Side-chain swaps in a nanobody against an Acinetobacter DUF2004 protein

The target is a DUF2004 domain-containing protein from Acinetobacter, possibly a single domain of it. Its site comprises an N-terminal strand, an acidic loop and the adjoining helix. All structures and binding effects here come from computation, not measurement.

Target sequence: MKILETEVGILEFNYGWTKPISIDIDFQSFEINLVFEAFDGELVSDQQLNNYKLFKQEQSKYEGSILRLINEYILKESIQNKKFTPTSLVFKRDGSFGLLCDCDWDIDQGVVVILSPNEMVKNQDYFL

Starting nanobody: QVQLVESGGGLVQAGGSLRLSCAASGRTLSNYLVGWFRQAPGKEREIVGAIDMKGNAIYYADSVRGRVTISRDYAQNTVYLQMNSLKPEDTAVYYCAATLKIEGVNFDAPSGYDYWGQGTQVTVSS

Predicted structure:
């Protein structure tokens, strides 16, 4: 098991560099995985670390954007069973990042709330 | 091209400490990923740890975690490996290695590194 010591904490390699973090969406706290995308043998990049630090500094704003984007998606898609659960905040090597969610309306694929570079909600396979 | 010279090896009793230095010339190490490797007799060269260009990410192999610290001194163009609580199993030739590439590079494999020092012997007696 590989462990990486970084300025944002200790990361463990598990399909990327990961650690547990907490976010608050719609007055509910979730414990999720922070994930820095990497192949086995790659270090986390400076861009990934800096993007996460920006997320942390503006966390309440991003959490508000996540709720807005999911609500807009639910309305646009006429979704009835609205339950969703954040699972992972993923920072890709191209500088994009987004929040993966499980959701009752698509158990197989779930959704991702992409926050950068462009805000959108997609099935997770568009992002991963 | 960068040249790397390791120093600080020697004979030490089990439980002791050593600090190895990797001094660079020709180019500053500030843009390099630097790895420490070791090779015991009859074994393949293995990763000890690695430090990224800015010191913001540091890896330690499981066999040494908690007992070693890697640091950089940009003014002296040097990377250090501080080894504590040394065991006879730590006996090896220790090498520093450097590469400018991070993307697509396997930091824990010798093939990930372009430049190598000549090595410094560490011997840990029981």
């Amino acid at each position: 098991m590989k462990i990486l010591e970084t300025e944002v904490g200790i990361l463990e390699f598990n399909y990327g560099w990961t650690k547990p973090i907490s976010i608050d969406i719609d007055f509910q706290s979730f414990e999720i995985n922070l994930v820095f995308e990497a192949f086995d043998g790659e270090l986390v990049s400076d861009q990934q670390l800096n993007n996460y630090k920006l997320f942390k500094q503006e966390q309440s704003k991003y959490e508000g954007s996540i709720l807005r984007l999911i609500n807009e998606y639910i309305l646009k898609e006429s979704i009835q069973n609205k339950k969703f659960t954040p699972t992972s905040l993923v920072f890709k090597r191209d500088g994009s990042f987004g929040l993966l969610c499980d959701c009752d309306w698509d158990i197989d694929q779930g959704v991702v709330v992409i926050l950068s570079p462009n805000e959108m909600v997609k099935n997770q396979d568009y992002f991963l | 091209q960068v040249q790397l010279v390791e120093s600080g090896g020697g004979l030490v009793q089990a439980g002791g400490s050593l600090r190895l230095s990797c001094a660079a010339s020709g180019r500053t190490l500030s843009n390099y990923l630097v790895g420490w490797f070791r090779q015991a007799p009859g074994k393949e060269r293995e990763i000890v740890g690695a430090i990224d260009m800015k010191g913001n990410a540091i890896y330690y192999a499981d066999s040494v975690r908690g007992r070693v610290t890697i640091s950089r001194d940009y003014a002296q163009n040097t990377v250090y490996l501080q080894m504590n609580s040394l065991k006879p199993e730590d006996t090896a030739v220790y090498y520093c290695a450097a590469t400018l590439k991070i993307e697509g590079v396997n930091f824990d494999a010798p093939s990930g590194y372009d430049y190598w020092g000549q090595g410094t012997q560490v011997t840990v007696s029981s």

Numbering is sequential along each chain, with no antibody scheme. Every swap is in the binder.

Round 1 changes CDR2 Asp52, which lies near the like-charged target Asp46, to Arg. With Arg52 installed, the binder is predicted to prove inferior. The arginine forms a salt bridge with Asp46, but binder Asn56 loses target Glu7 and binder Gly104 loses its hydrogen bond to target Glu42. The longer side chain may displace both loops.

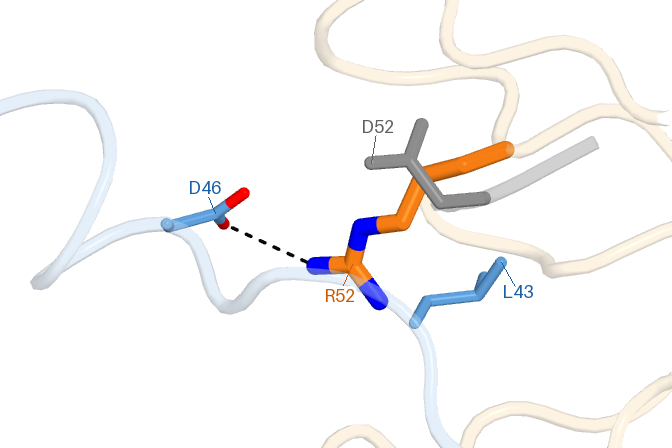
Asp52 to Arg beside target Leu43 and Asp46, with the old side chain gray, the new orange and target residues blue. In every panel, a dashed line is a polar contact in that particular model; the text goes by what most predictions agree on, which may be fewer bonds.

Round 2 makes the CDR3 swaps Glu103 to Met and Asp108 to Trp. Glu103 forms a salt bridge with target Arg93, near target Glu42, and Asp108 forms one with target Lys2. In predicted binding, the variant is severely impaired. It has no reliable placement on the target, and either the lost charges or the added bulk could be responsible.

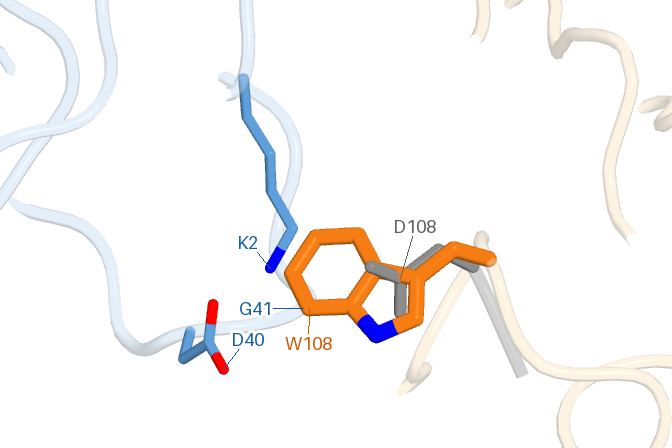
Asp108 to Trp, with target Lys2, Asp40 and Gly41.

Round 3 changes CDR3 Val105, which grazes target Gly41 and Glu42, to Asn. The variant is expected to bind more tightly and becomes the running best. Asn105 only brushes those residues and target Asp40, so contacts do not explain the gain. A polar side chain may suit this exposed position.

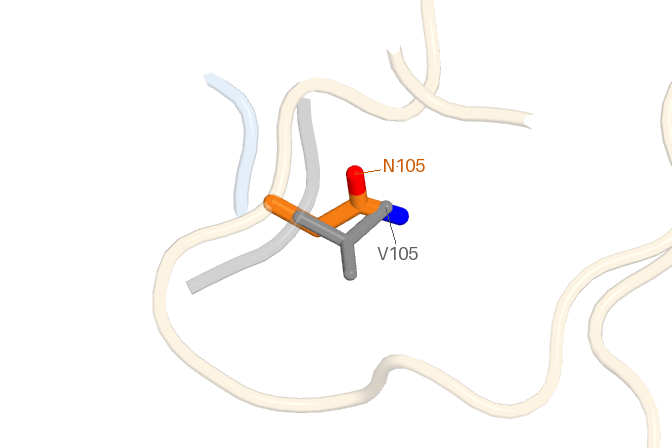
Val105 to Asn, with no target residue close enough to draw.

Round 4 combines Lys54 to Arg in CDR2 with Asp108 to Leu. Lys54 rests against target Asp46, while Asp108 pairs with target Lys2. With both installed, the binder is predicted to be superior, and both carry forward. Arg54 forms a salt bridge with Asp46, and Leu108 lies against target Lys2 and Gly41. Binder Asp62 gains a hydrogen bond to the target Met1 backbone, while binder Ile102 and Asn106 meet target Leu43 and Gly41, respectively. Closer seating may outweigh the lost charge pair, though neither swap is tested alone.

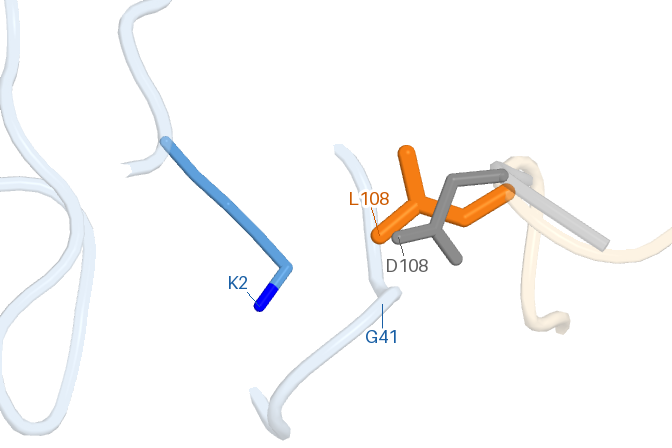
Asp108 to Leu, with target Lys2 and Gly41.

Round 5 brings Asn56 to Val, Ile58 to Val and Glu103 to Asp. In CDR2, Asn56 and Ile58 make backbone hydrogen bonds with target Glu7 and Glu5, respectively, and Glu103 pairs with target Arg93. Modelled binding is improved, and all three swaps join the running best. Those contacts persist, and binder Arg54 adds a salt bridge to Glu7, although it also nears the positive target Lys53. Valine's preference for strands may help the backbone pairing, but credit cannot be divided.

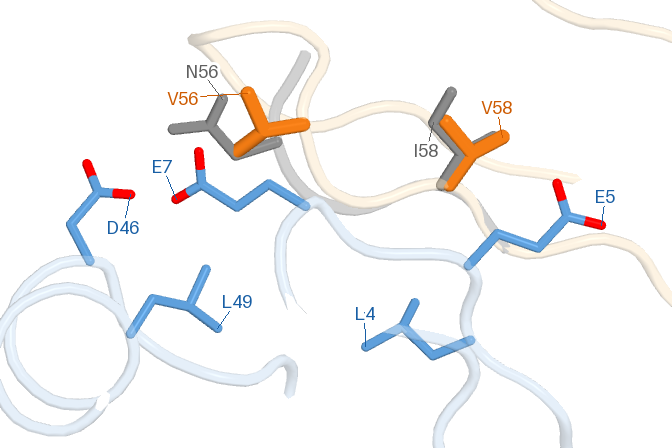
Asn56 to Val and Ile58 to Val, with target Leu4, Glu5, Glu7, Asp46 and Leu49.

Round 6 tests Asp52 to Arg, Val58 to Asn and Asn106 to Ile. The original residues neighbor target Asp46, pair with the target Glu5 backbone and contact target Gly41, respectively. The variant is expected to bind far less tightly than the running best. No dependable complex emerges. Arg52, unfavorable alone in round 1, may contribute.

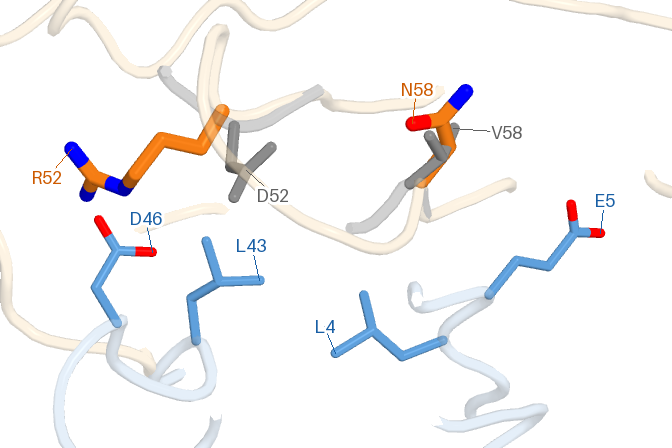
Asp52 to Arg and Val58 to Asn, overlaid on the earlier pose with target Leu4, Glu5, Leu43 and Asp46.

Round 7 makes Ala57 to Lys, Tyr59 to Asn and Leu108 to Phe. CDR2 Ala57 lightly contacts target Leu4, Glu5, Thr6 and Val44, while Tyr59 and Leu108 both lie against target Lys2. With these installed, the binder is predicted to be far inferior. Its placement is uncertain. Crowding at 57 or 108 and loss of the tyrosine ring are all plausible causes.

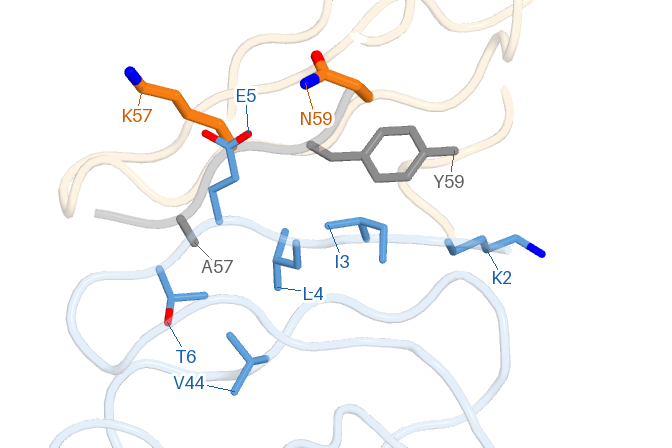
Ala57 to Lys and Tyr59 to Asn, overlaid on the earlier pose with target Lys2 through Thr6 and Val44.

Round 8 changes Val58, the backbone partner of target Glu5, back to Ile. Computed binding is essentially unchanged, and Val58 stays. Isoleucine keeps the hydrogen bond, probably because either branched side chain supports the same backbone shape.

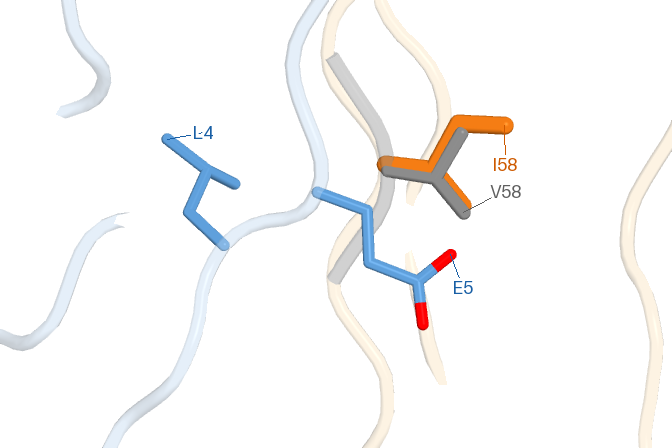
Val58 to Ile, with target Leu4 and Glu5.

Round 9 changes CDR2 Tyr59, which lies against target Lys2, to Arg. The variant is expected to bind much more weakly than the running best. It finds no settled position. The aromatic ring probably covers the lysine's hydrocarbon stem in a way that a flexible, like-charged arginine cannot.

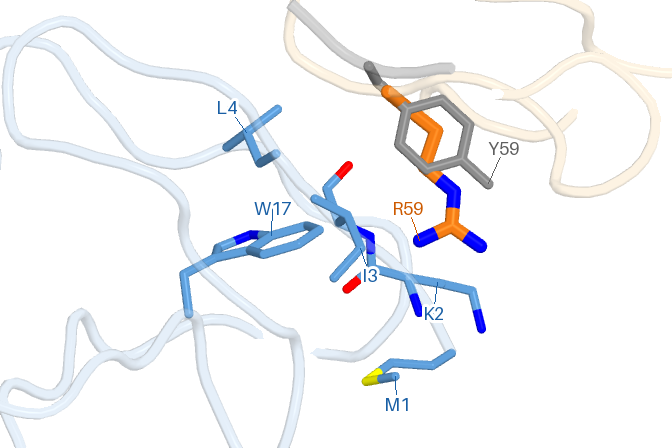
Tyr59 to Arg, overlaid on the earlier pose with target Met1 through Leu4 and Trp17.

Round 10 pairs Val58 to Arg with Asn105 to Lys. Val58 bonds to the target Glu5 backbone, and Asn105 skims the target's acidic loop. With these swaps, the binder is predicted to be inferior. The backbone bond survives, Lys105 only grazes the loop, and binder Leu33 settles against target Leu43. Neither new charge finds a salt bridge, though the contacts do not clearly explain the decline.

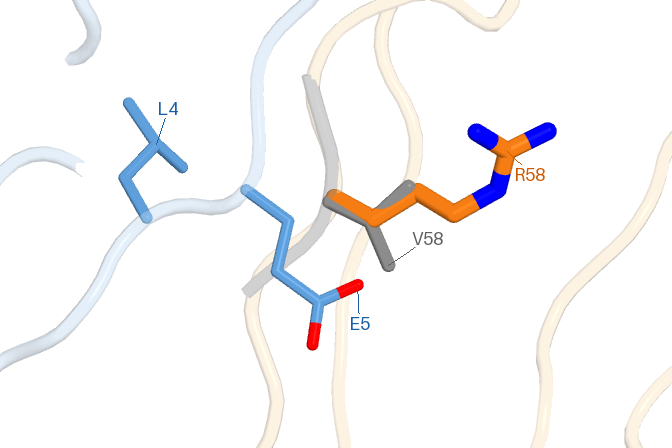
Val58 to Arg, with target Leu4 and Glu5.

Round 11 combines Ala57 to Ser, Asp103 to Ala and Asn105 to Thr. Ala57 and Asn105 lightly touch the target's strand and loop, and Asp103 pairs with target Arg93. Predicted binding is strongly impaired. Ser57 meets target Leu4 and Thr105 remains peripheral, but Ala103 holds no stable contact. Binder Ile102 and Asn106 lose their contacts as binder Leu33 meets target Leu43. Losing the salt bridge may loosen CDR3, although that swap is not isolated.

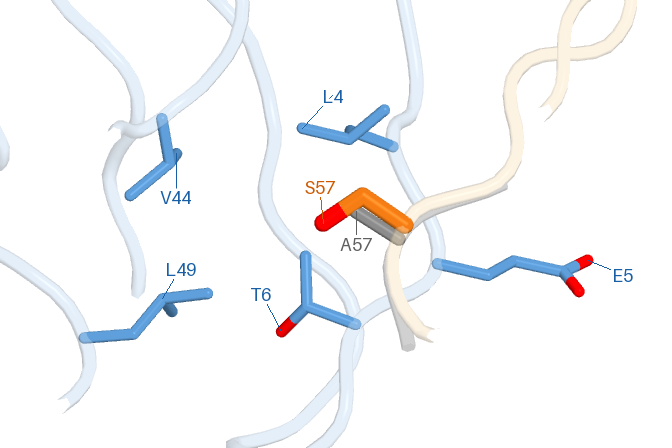
Ala57 to Ser, with target Leu4, Glu5, Thr6, Val44 and Leu49.

Round 12 changes CDR3 Asn106, which rests on target Gly41, to Gly. The variant is expected to bind far less tightly than the running best. Gly106 gains a backbone hydrogen bond with Gly41, and binder Asp103 gains one with target Leu43. However, binder Leu33 replaces Ile102 against Leu43, and binder Gly104 loses its bond to target Glu42. The asparagine side chain may help hold CDR3 in shape.

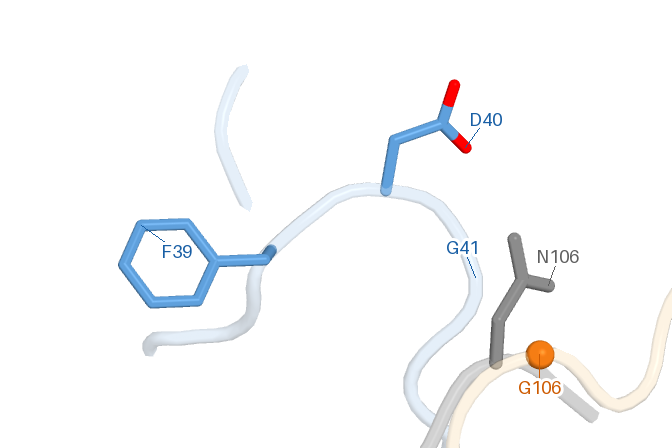
Asn106 to Gly, with target Phe39, Asp40 and Gly41.

Round 13 changes CDR1 Leu33, in slight contact with target Leu43, to Phe. With Phe33 installed, the binder is predicted to be much inferior. The ring makes fuller contact with Leu43, which does not account for the loss. Its bulk may strain the neighboring loops.

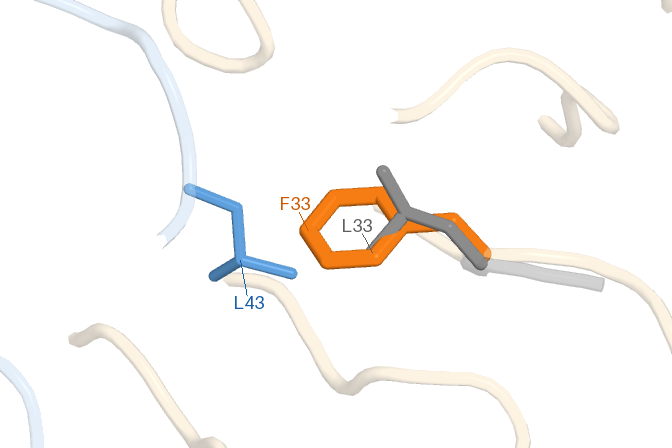
Leu33 to Phe, with target Leu43.

Round 14 makes Val56 to Glu, Tyr59 to Thr and Asn106 to Ile. The original residues contact target Glu7, Lys2 and Gly41, respectively. Modelled binding is severely impaired, and no reliable arrangement appears. Glu56 could repel Glu7, but the other swaps alter positions already seen to be sensitive.

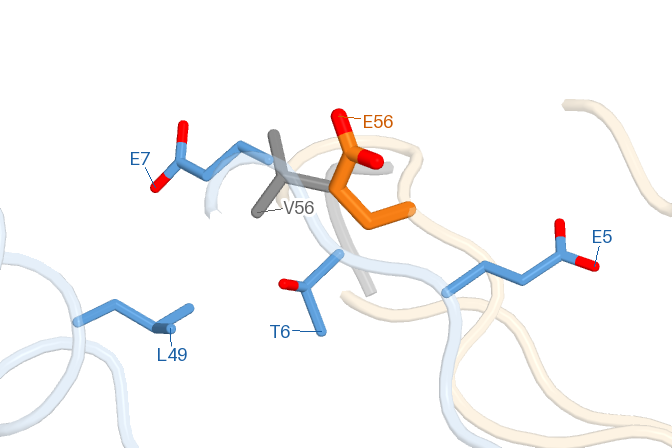
Val56 to Glu, overlaid on the earlier pose with target Glu5, Thr6, Glu7 and Leu49.

Round 15 changes Tyr59, again lying against target Lys2, to Asp. The variant is expected to bind far more weakly than the running best. Despite the complementary charge, it has no dependable placement. Every replacement tried here removes the ring, suggesting that shape and packing matter more than charge.

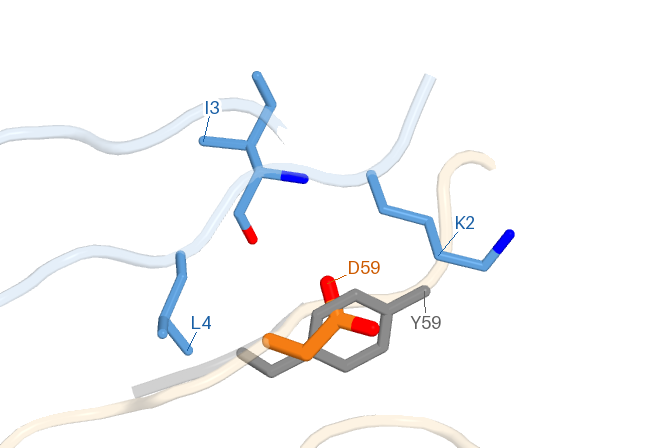
Tyr59 to Asp, overlaid on the earlier pose with target Lys2, Ile3 and Leu4.

The best design overall is that of round 5, carrying Arg54, Val56, Val58, Asp103, Asn105 and Leu108. Its interface is modelled with confidence, and it is predicted to bind far better than the start.

Final nanobody: QVQLVESGGGLVQAGGSLRLSCAASGRTLSNYLVGWFRQAPGKEREIVGAIDMRGVAVYYADSVRGRVTISRDYAQNTVYLQMNSLKPEDTAVYYCAATLKIDGNNFLAPSGYDYWGQGTQVTVSS

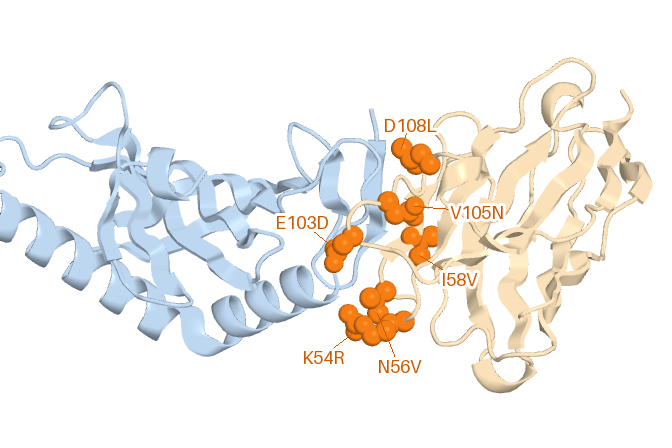
The final complex, with the target pale blue, the binder pale orange and changed side chains as orange spheres.

Against this target, the predictions favor a CDR2 that pairs its backbone with target Glu7 and Glu5, using Val at 56 and Val or Ile at 58. They favor Tyr59 and Leu108 against target Lys2, Arg54 between target Glu7 and Asp46, and an acid at 103 facing target Arg93. Asn suits both 105 and 106. Binder Phe107, never varied, covers target Trp17 and Gly41 through Leu43, while Ile102 and Gly104 also hold that loop. Framework Tyr60, Asp62 and Arg65 support the contact with the target's N-terminal stretch.

The predictions disfavor replacing Tyr59, Gly at 106, Phe at 33 and Arg at 52. Less certainly, they argue against removing the acid at 103 or adding positive charge at 58 and 105 together. A new salt bridge or hydrogen bond appears to be a poor trade when it disturbs how the loops already sit.